# A nanobody interface with a bacterial GYD domain

## The starting complex

The starting design is a nanobody (VHH) that lies across a helix and a neighbouring strand of its target, a bacterial protein of the GYD domain superfamily. All structures and binding effects described here are computed, not measured.

Target sequence: MPTYVMLSKLTEAGRKTVKKKPARTKEVNKEIEAMGGKVLAQYAVLGPYDYISVVEARDNETIARISMELGSRGTVEIMTLAAVSL

Starting nanobody: ELQLVESGGGLVQAGGSLTVSCAASGFTFSRAYLGWSRQAPGKERELVAMIGPGGRTYYADTVEGRFTISRDNAKNTLYLQMNSLKPEDTAMYYCVAVVWYQDGRLLYSRNYWGQGTQVTVSG

Modelled complex:
Amino acid sequence: MPTYVMLSKLTEAGRKTVKKKPARTKEVNKEIEAMGGKVLAQYAVLGPYDYISVVEARDNETIARISMELGSRGTVEIMTLAAVSL
Amino acid sequence: ELQLVESGGGLVQAGGSLTVSCAASGFTFSRAYLGWSRQAPGKERELVAMIGPGGRTYYADTVEGRFTISRDNAKNTLYLQMNSLKPEDTAMYYCVAVVWYQDGRLLYSRNYWGQGTQVTVSG
Repeated sequence: MPTYVMLSKLTEAGRKTVKKKPARTKEVNKEIEAMGGKVLAQYAVLGPYDYISVVEARDNETIARISMELGSRGTVEIMTLAAVSL
Repeated sequence: ELQLVESGGGLVQAGGSLTVSCAASGFTFSRAYLGWSRQAPGKERELVAMIGPGGRTYYADTVEGRFTISRDNAKNTLYLQMNSLKPEDTAMYYCVAVVWYQDGRLLYSRNYWGQGTQVTVSG
């Protein structure tokens, strides 16, 4: 299955959610898996993005649906990279 | 320059029908993955329908069989036909686009949202 790298940046609303509900990130991972994504790795990072998630999904359509679901909540902005194995 | 502008929301009686539209500009519409999300009062937004560049559709279980997503690539317009409306369909409806870009070897996507159009279903 293809691999994608999802780069997420918290919005102002998302930063408030993280303060109020610190376990919310783990709930999001379960939602990704329910939509057909397999989370291979995830990191909080210091830089222009706040999280990096490495996700396997069937195709660009599947990862686009995952991205729409997560991004529509208004807590993150997502940039998704298509990845290839070396 | 990228814009998504929803319209067509309003008040409708339960059991009725309504079509909402999303006019798009600033990206190659025909290659985008497009969708509708909604946010009911007191709830998180949820994706209710998606349509890909090839015309494949996805629907949330709560709307399948009642809602139809479609796209008109000539008019750069996305539609959601909503039939058999229920009070629980009352929400702000948002247009969303996932646009894939290629910059050399880099293939990536970004998400864009409109401002929303209110649909209110009265019993």

Residues are numbered sequentially along each chain, not by an antibody scheme. The binder's Y33, L47, M50, V96 and V98 cover the target helix around A64 and M68. CDR3 follows the strand, where binder residues L107 and S109 form backbone hydrogen bonds with target A82 and T80. This design serves as the current lead at the outset.

## CDR2 and the CDR3 loop

The first design combines R56I and Y58P in CDR2 with L107I and Y108G in CDR3, and is expected to be a far weaker binder. Originally, R56 and Y58 rest against target E61 and R65, L107 pairs with A82, and Y108 covers M79 and L81. The mutant cannot be placed reliably on the target. Proline and glycine may unsettle the binder's strands while removing aromatic surface, but no single mutation can be blamed.

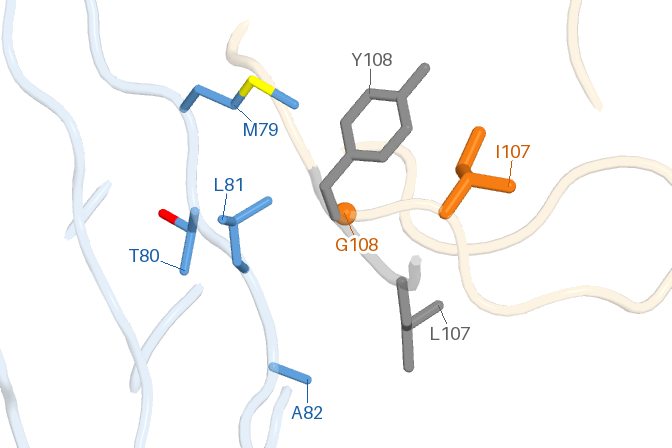
Y108G and L107I beside target M79, T80, L81 and A82, with old side chains gray, new ones orange and target residues blue. Dashes in these pictures mark polar contacts in a single prediction; the text follows the consensus of the predictions, so the two can differ.

G52D, in CDR2, leaves predicted affinity about the same. Glycine only grazes target E61, and aspartate puts a like charge near it. Elsewhere, some packing is lost while binder N111 gains a backbone hydrogen bond with target I78, so the effects may cancel.

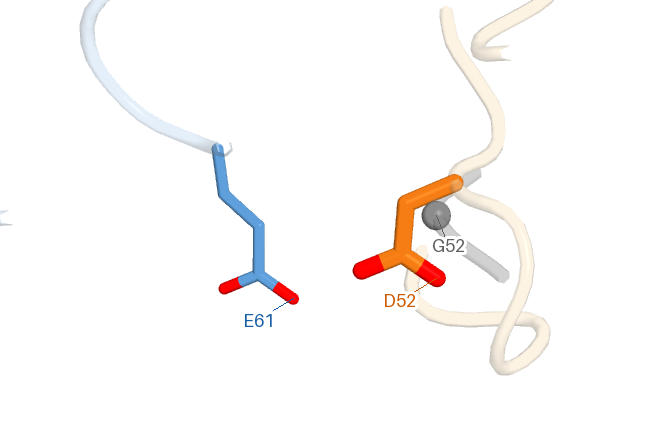
G52D beside target E61.

With Y58E, the modelled interaction is again essentially unchanged. Tyrosine's packing against target R65 gives way to a salt bridge, perhaps offset by lost contacts with target N60, E61 and T80. Neither acidic mutation is carried forward here.

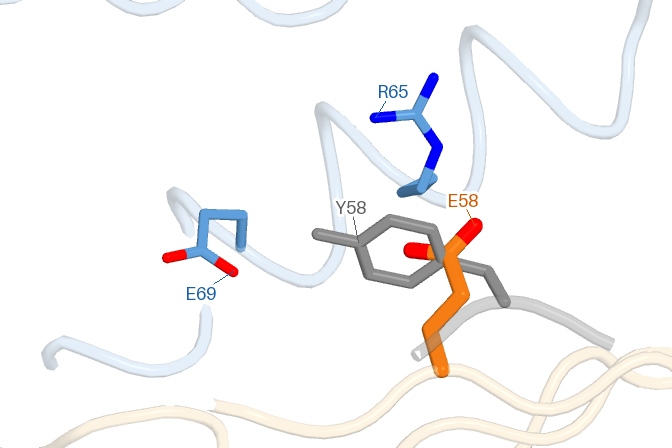
Y58E with target R65 and E69.

R105V, in CDR3, is expected neither to help nor to hurt. Neither side chain makes lasting contact with the target, which probably explains the indifference.

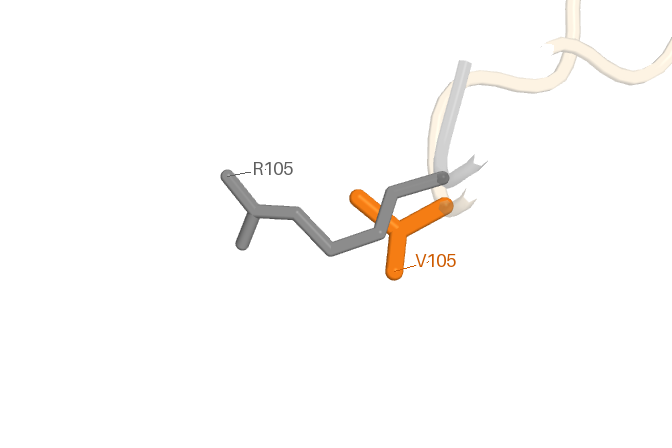
R105V, with no target residue close enough to be drawn.

## CDR3 between helix and strand

W100Y is expected to reduce affinity. Tryptophan spans target Y4, N60, I63 and T80, whereas tyrosine merely brushes N60 and A64. The smaller ring seems unable to fill the space between helix and sheet.

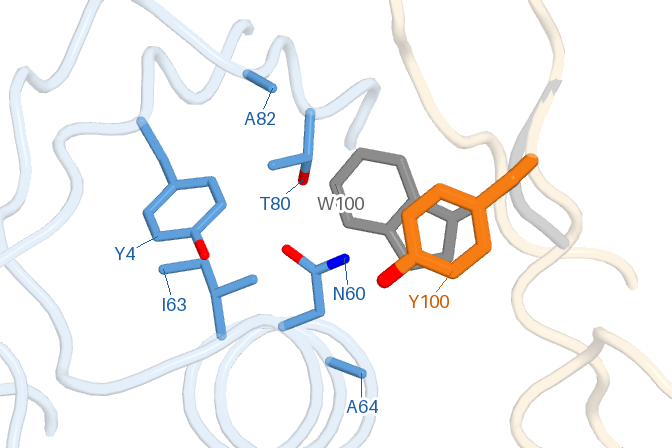
W100Y among target Y4, N60, I63, A64 and T80.

The modelled interaction also gets weaker with S109H. Histidine keeps serine's backbone hydrogen bond to target T80, adds packing against I63, S67 and T80, and forms new hydrogen bonds to S67 and T80. However, binder W100 loses its contact with T80. The added bulk may crowd this site, costing more than the new contacts return.

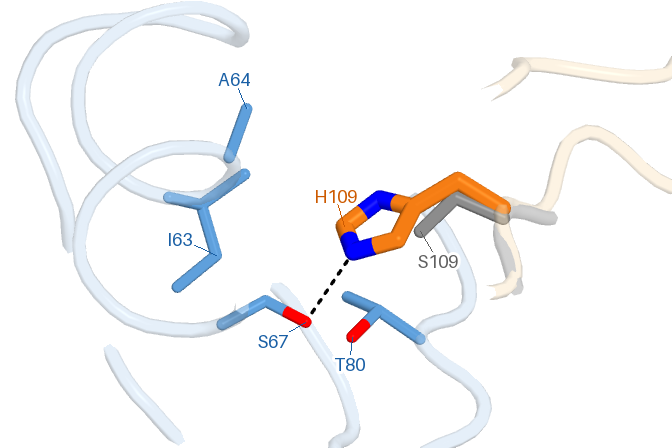
S109H with target I63, A64, S67 and T80.

L107E is expected to enhance affinity. The backbone hydrogen bond with target A82 survives, while leucine's packing on that residue is exchanged for a hydrogen bond to target N60. Glutamate plausibly lets one residue hold both strand and helix. This design replaces the starting nanobody as the current lead.

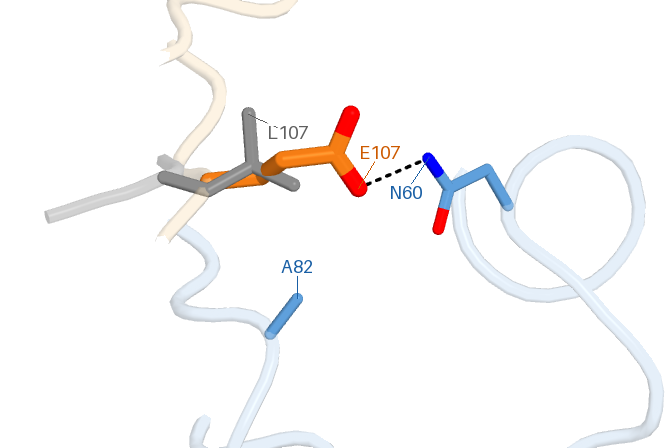
L107E with target N60 and A82.

## CDR1 and CDR2 along the helix

Y58W makes no appreciable difference to predicted binding. In the current lead, tyrosine lies against target R65 and hydrogen-bonds to E69. Tryptophan keeps only the R65 contact, while binder M50 gains one with target E61. The larger ring offers no evident advantage and is not kept.

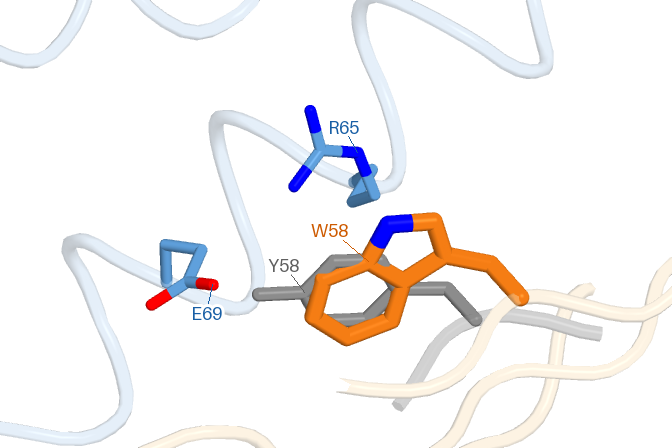
Y58W beside target R65 and E69.

The next design combines Y33R in CDR1, G52D and R56K in CDR2, and D103R in CDR3, and is expected to be a stronger binder. Where Y33 touches target N60, E61 and A64, arginine forms a salt bridge with E61 and extends along A64, R65 and M68. K56 gives up the salt bridge that R56 makes with E61, D52 brings a negative charge near that same glutamate, and position 103 stays clear of the target.

R33 is a plausible source of the gain, although this design cannot separate the mutations. All four join L107E in the current lead.

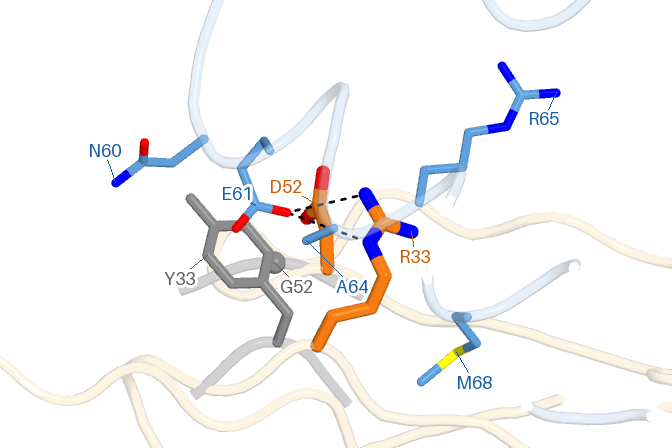
Y33R and G52D with target N60, E61, A64, R65 and M68.

## Around target S67 and M68

N111S, in CDR3, is expected to hurt binding. Asparagine hydrogen-bonds to both the side chain and backbone of target S67, while its own backbone pairs with I78. Serine keeps that pairing and adds a bond to the I78 backbone, but loses S67. It appears too short to reach the helix.

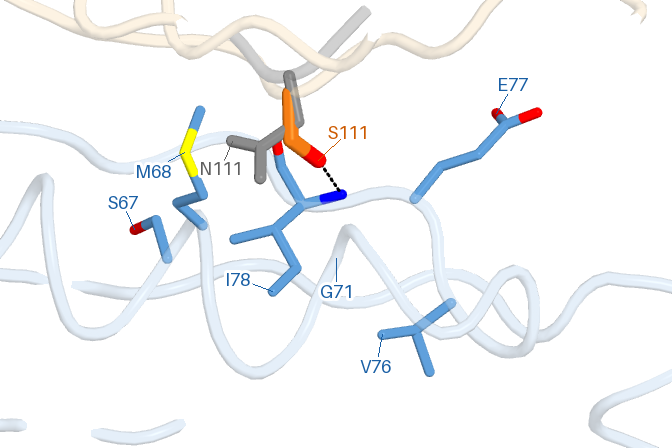
N111S near target S67, G71, E77 and I78.

R33M leaves the modelled interaction about as strong as before. Methionine loses the salt bridge with target E61 but preserves the packing along A64, R65 and M68. This suggests that arginine's long, flexible chain matters more than its charge. The current lead retains R33.

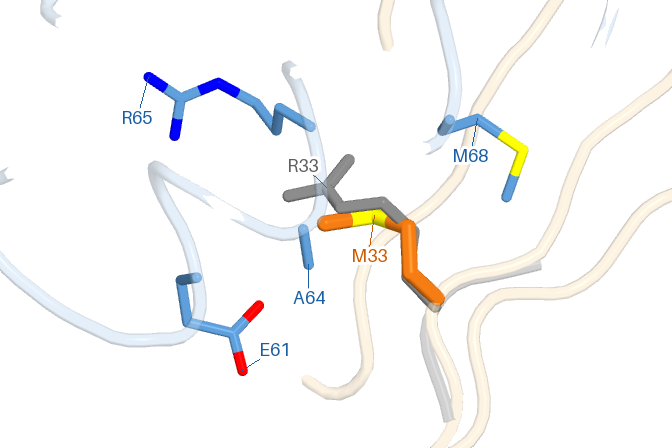
R33M with target E61, A64, R65 and M68.

With R33F, the modelled interaction gets weaker. Phenylalanine touches target E61 and A64 but makes no salt bridge and misses R65 and M68. The binder's M50, P53 and W100 also lose helix contacts. A rigid ring apparently follows this surface less well than a flexible chain.

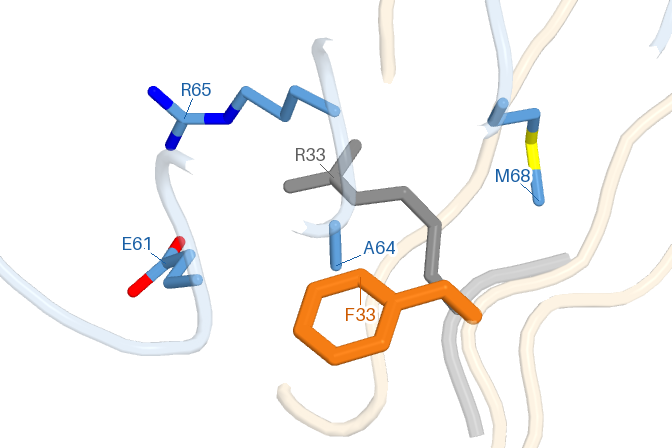
R33F beside target E61, A64, R65 and M68.

## The charged side of the helix

Y58E, now made in the current lead, is expected to enhance affinity. In this background tyrosine scarcely reaches target R65, whereas glutamate both lies against it and forms a salt bridge. Binder N111 and W113 also gain contacts with target I78 and G74, respectively.

The same mutation is neutral in the starting design, possibly because tyrosine there has useful packing to lose. Here it is carried forward, showing why a substitution can be worth retesting once its neighbours change.

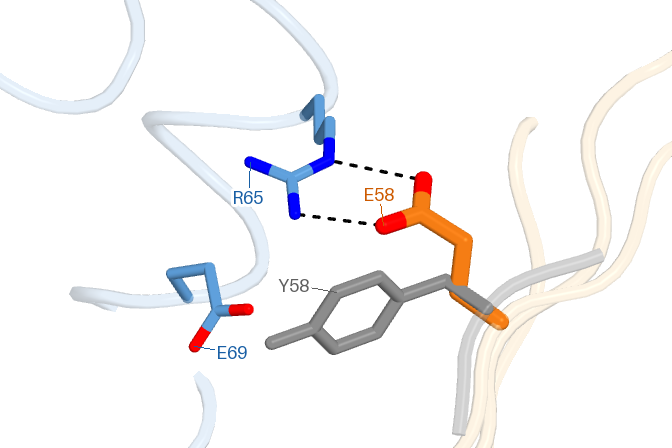
Y58E beside target R65 and E69.

## CDR3 and CDR1 against the helix

N111Q is expected to reduce affinity. Glutamine offers the same amide on a longer chain, yet it loses asparagine's hydrogen bonds with target S67 and I78 and rests on G71 instead. Together with the serine result, this suggests that the site requires a particular side-chain length.

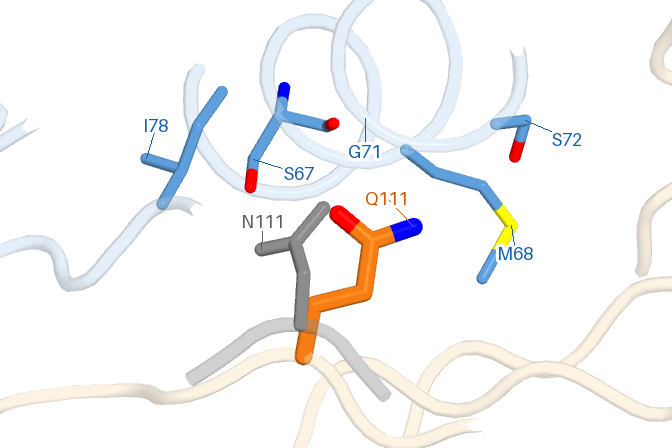
N111Q with target S67, G71, S72 and I78.

The S109L design is expected to be a much weaker binder. Leucine preserves the backbone bond with target T80 and adds packing on A64 and T80, but binder N111 loses its packing against target I78. As with histidine, crowding is a reasonable inference, although the contacts alone do not explain so large a loss.

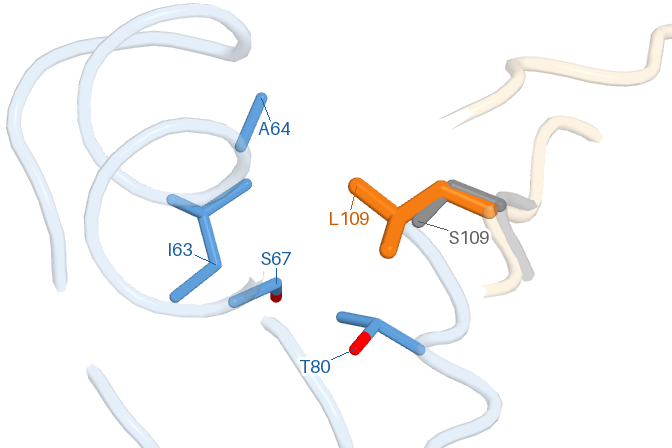
S109L among target I63, A64, S67 and T80.

R33Y restores the starting residue, and the modelled interaction gets far weaker. Like phenylalanine, tyrosine touches target E61 and A64 while giving up the salt bridge and the reach to R65 and M68. This reversion isolates position 33 and supports its importance in the current lead. Arginine might also ease repulsion between binder D52 and target E61, but the tolerance of methionine argues against charge as the main explanation.

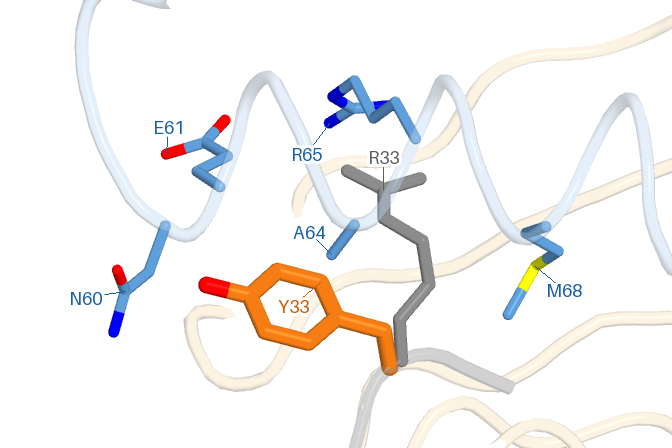
R33Y with target N60, E61, A64, R65 and M68.

## The interface as a whole

The best design carries Y33R, G52D, R56K, Y58E, D103R and L107E. Its interface is modelled with confidence, and it is expected to be a far stronger binder than the starting nanobody.

Final sequence: ELQLVESGGGLVQAGGSLTVSCAASGFTFSRARLGWSRQAPGKERELVAMIDPGGKTEYADTVEGRFTISRDNAKNTLYLQMNSLKPEDTAMYYCVAVVWYQRGRLEYSRNYWGQGTQVTVSG

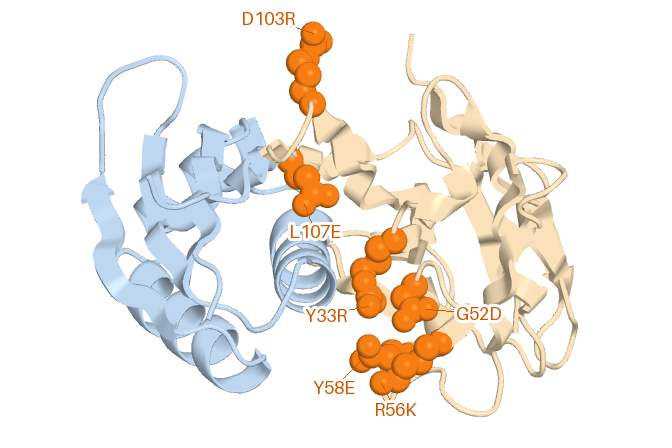
The final complex, with the target pale blue, the binder pale orange and side chains that differ from the start as orange spheres.

The predictions favor a binder that holds the target's helix and adjacent strand together. In CDR3, this means backbone pairing from positions 107, 109 and 111 to target A82, T80 and I78. The preferred side chains are a large tryptophan at 100, a glutamate at 107 that reaches target N60, a small serine at 109, and an asparagine at 111 that bonds to target S67.

Along the helix, the predictions favor a long, flexible residue at binder position 33, either arginine or methionine, lying over target A64, R65 and M68. In the background containing R33, they also favor glutamate at 58 opposite target R65. They disfavor phenylalanine or tyrosine at 33, a smaller ring at 100, added bulk at 109, and a shorter or longer side chain at 111. Proline at 58 and glycine at 108 also warrant caution, although they are tested only in combination.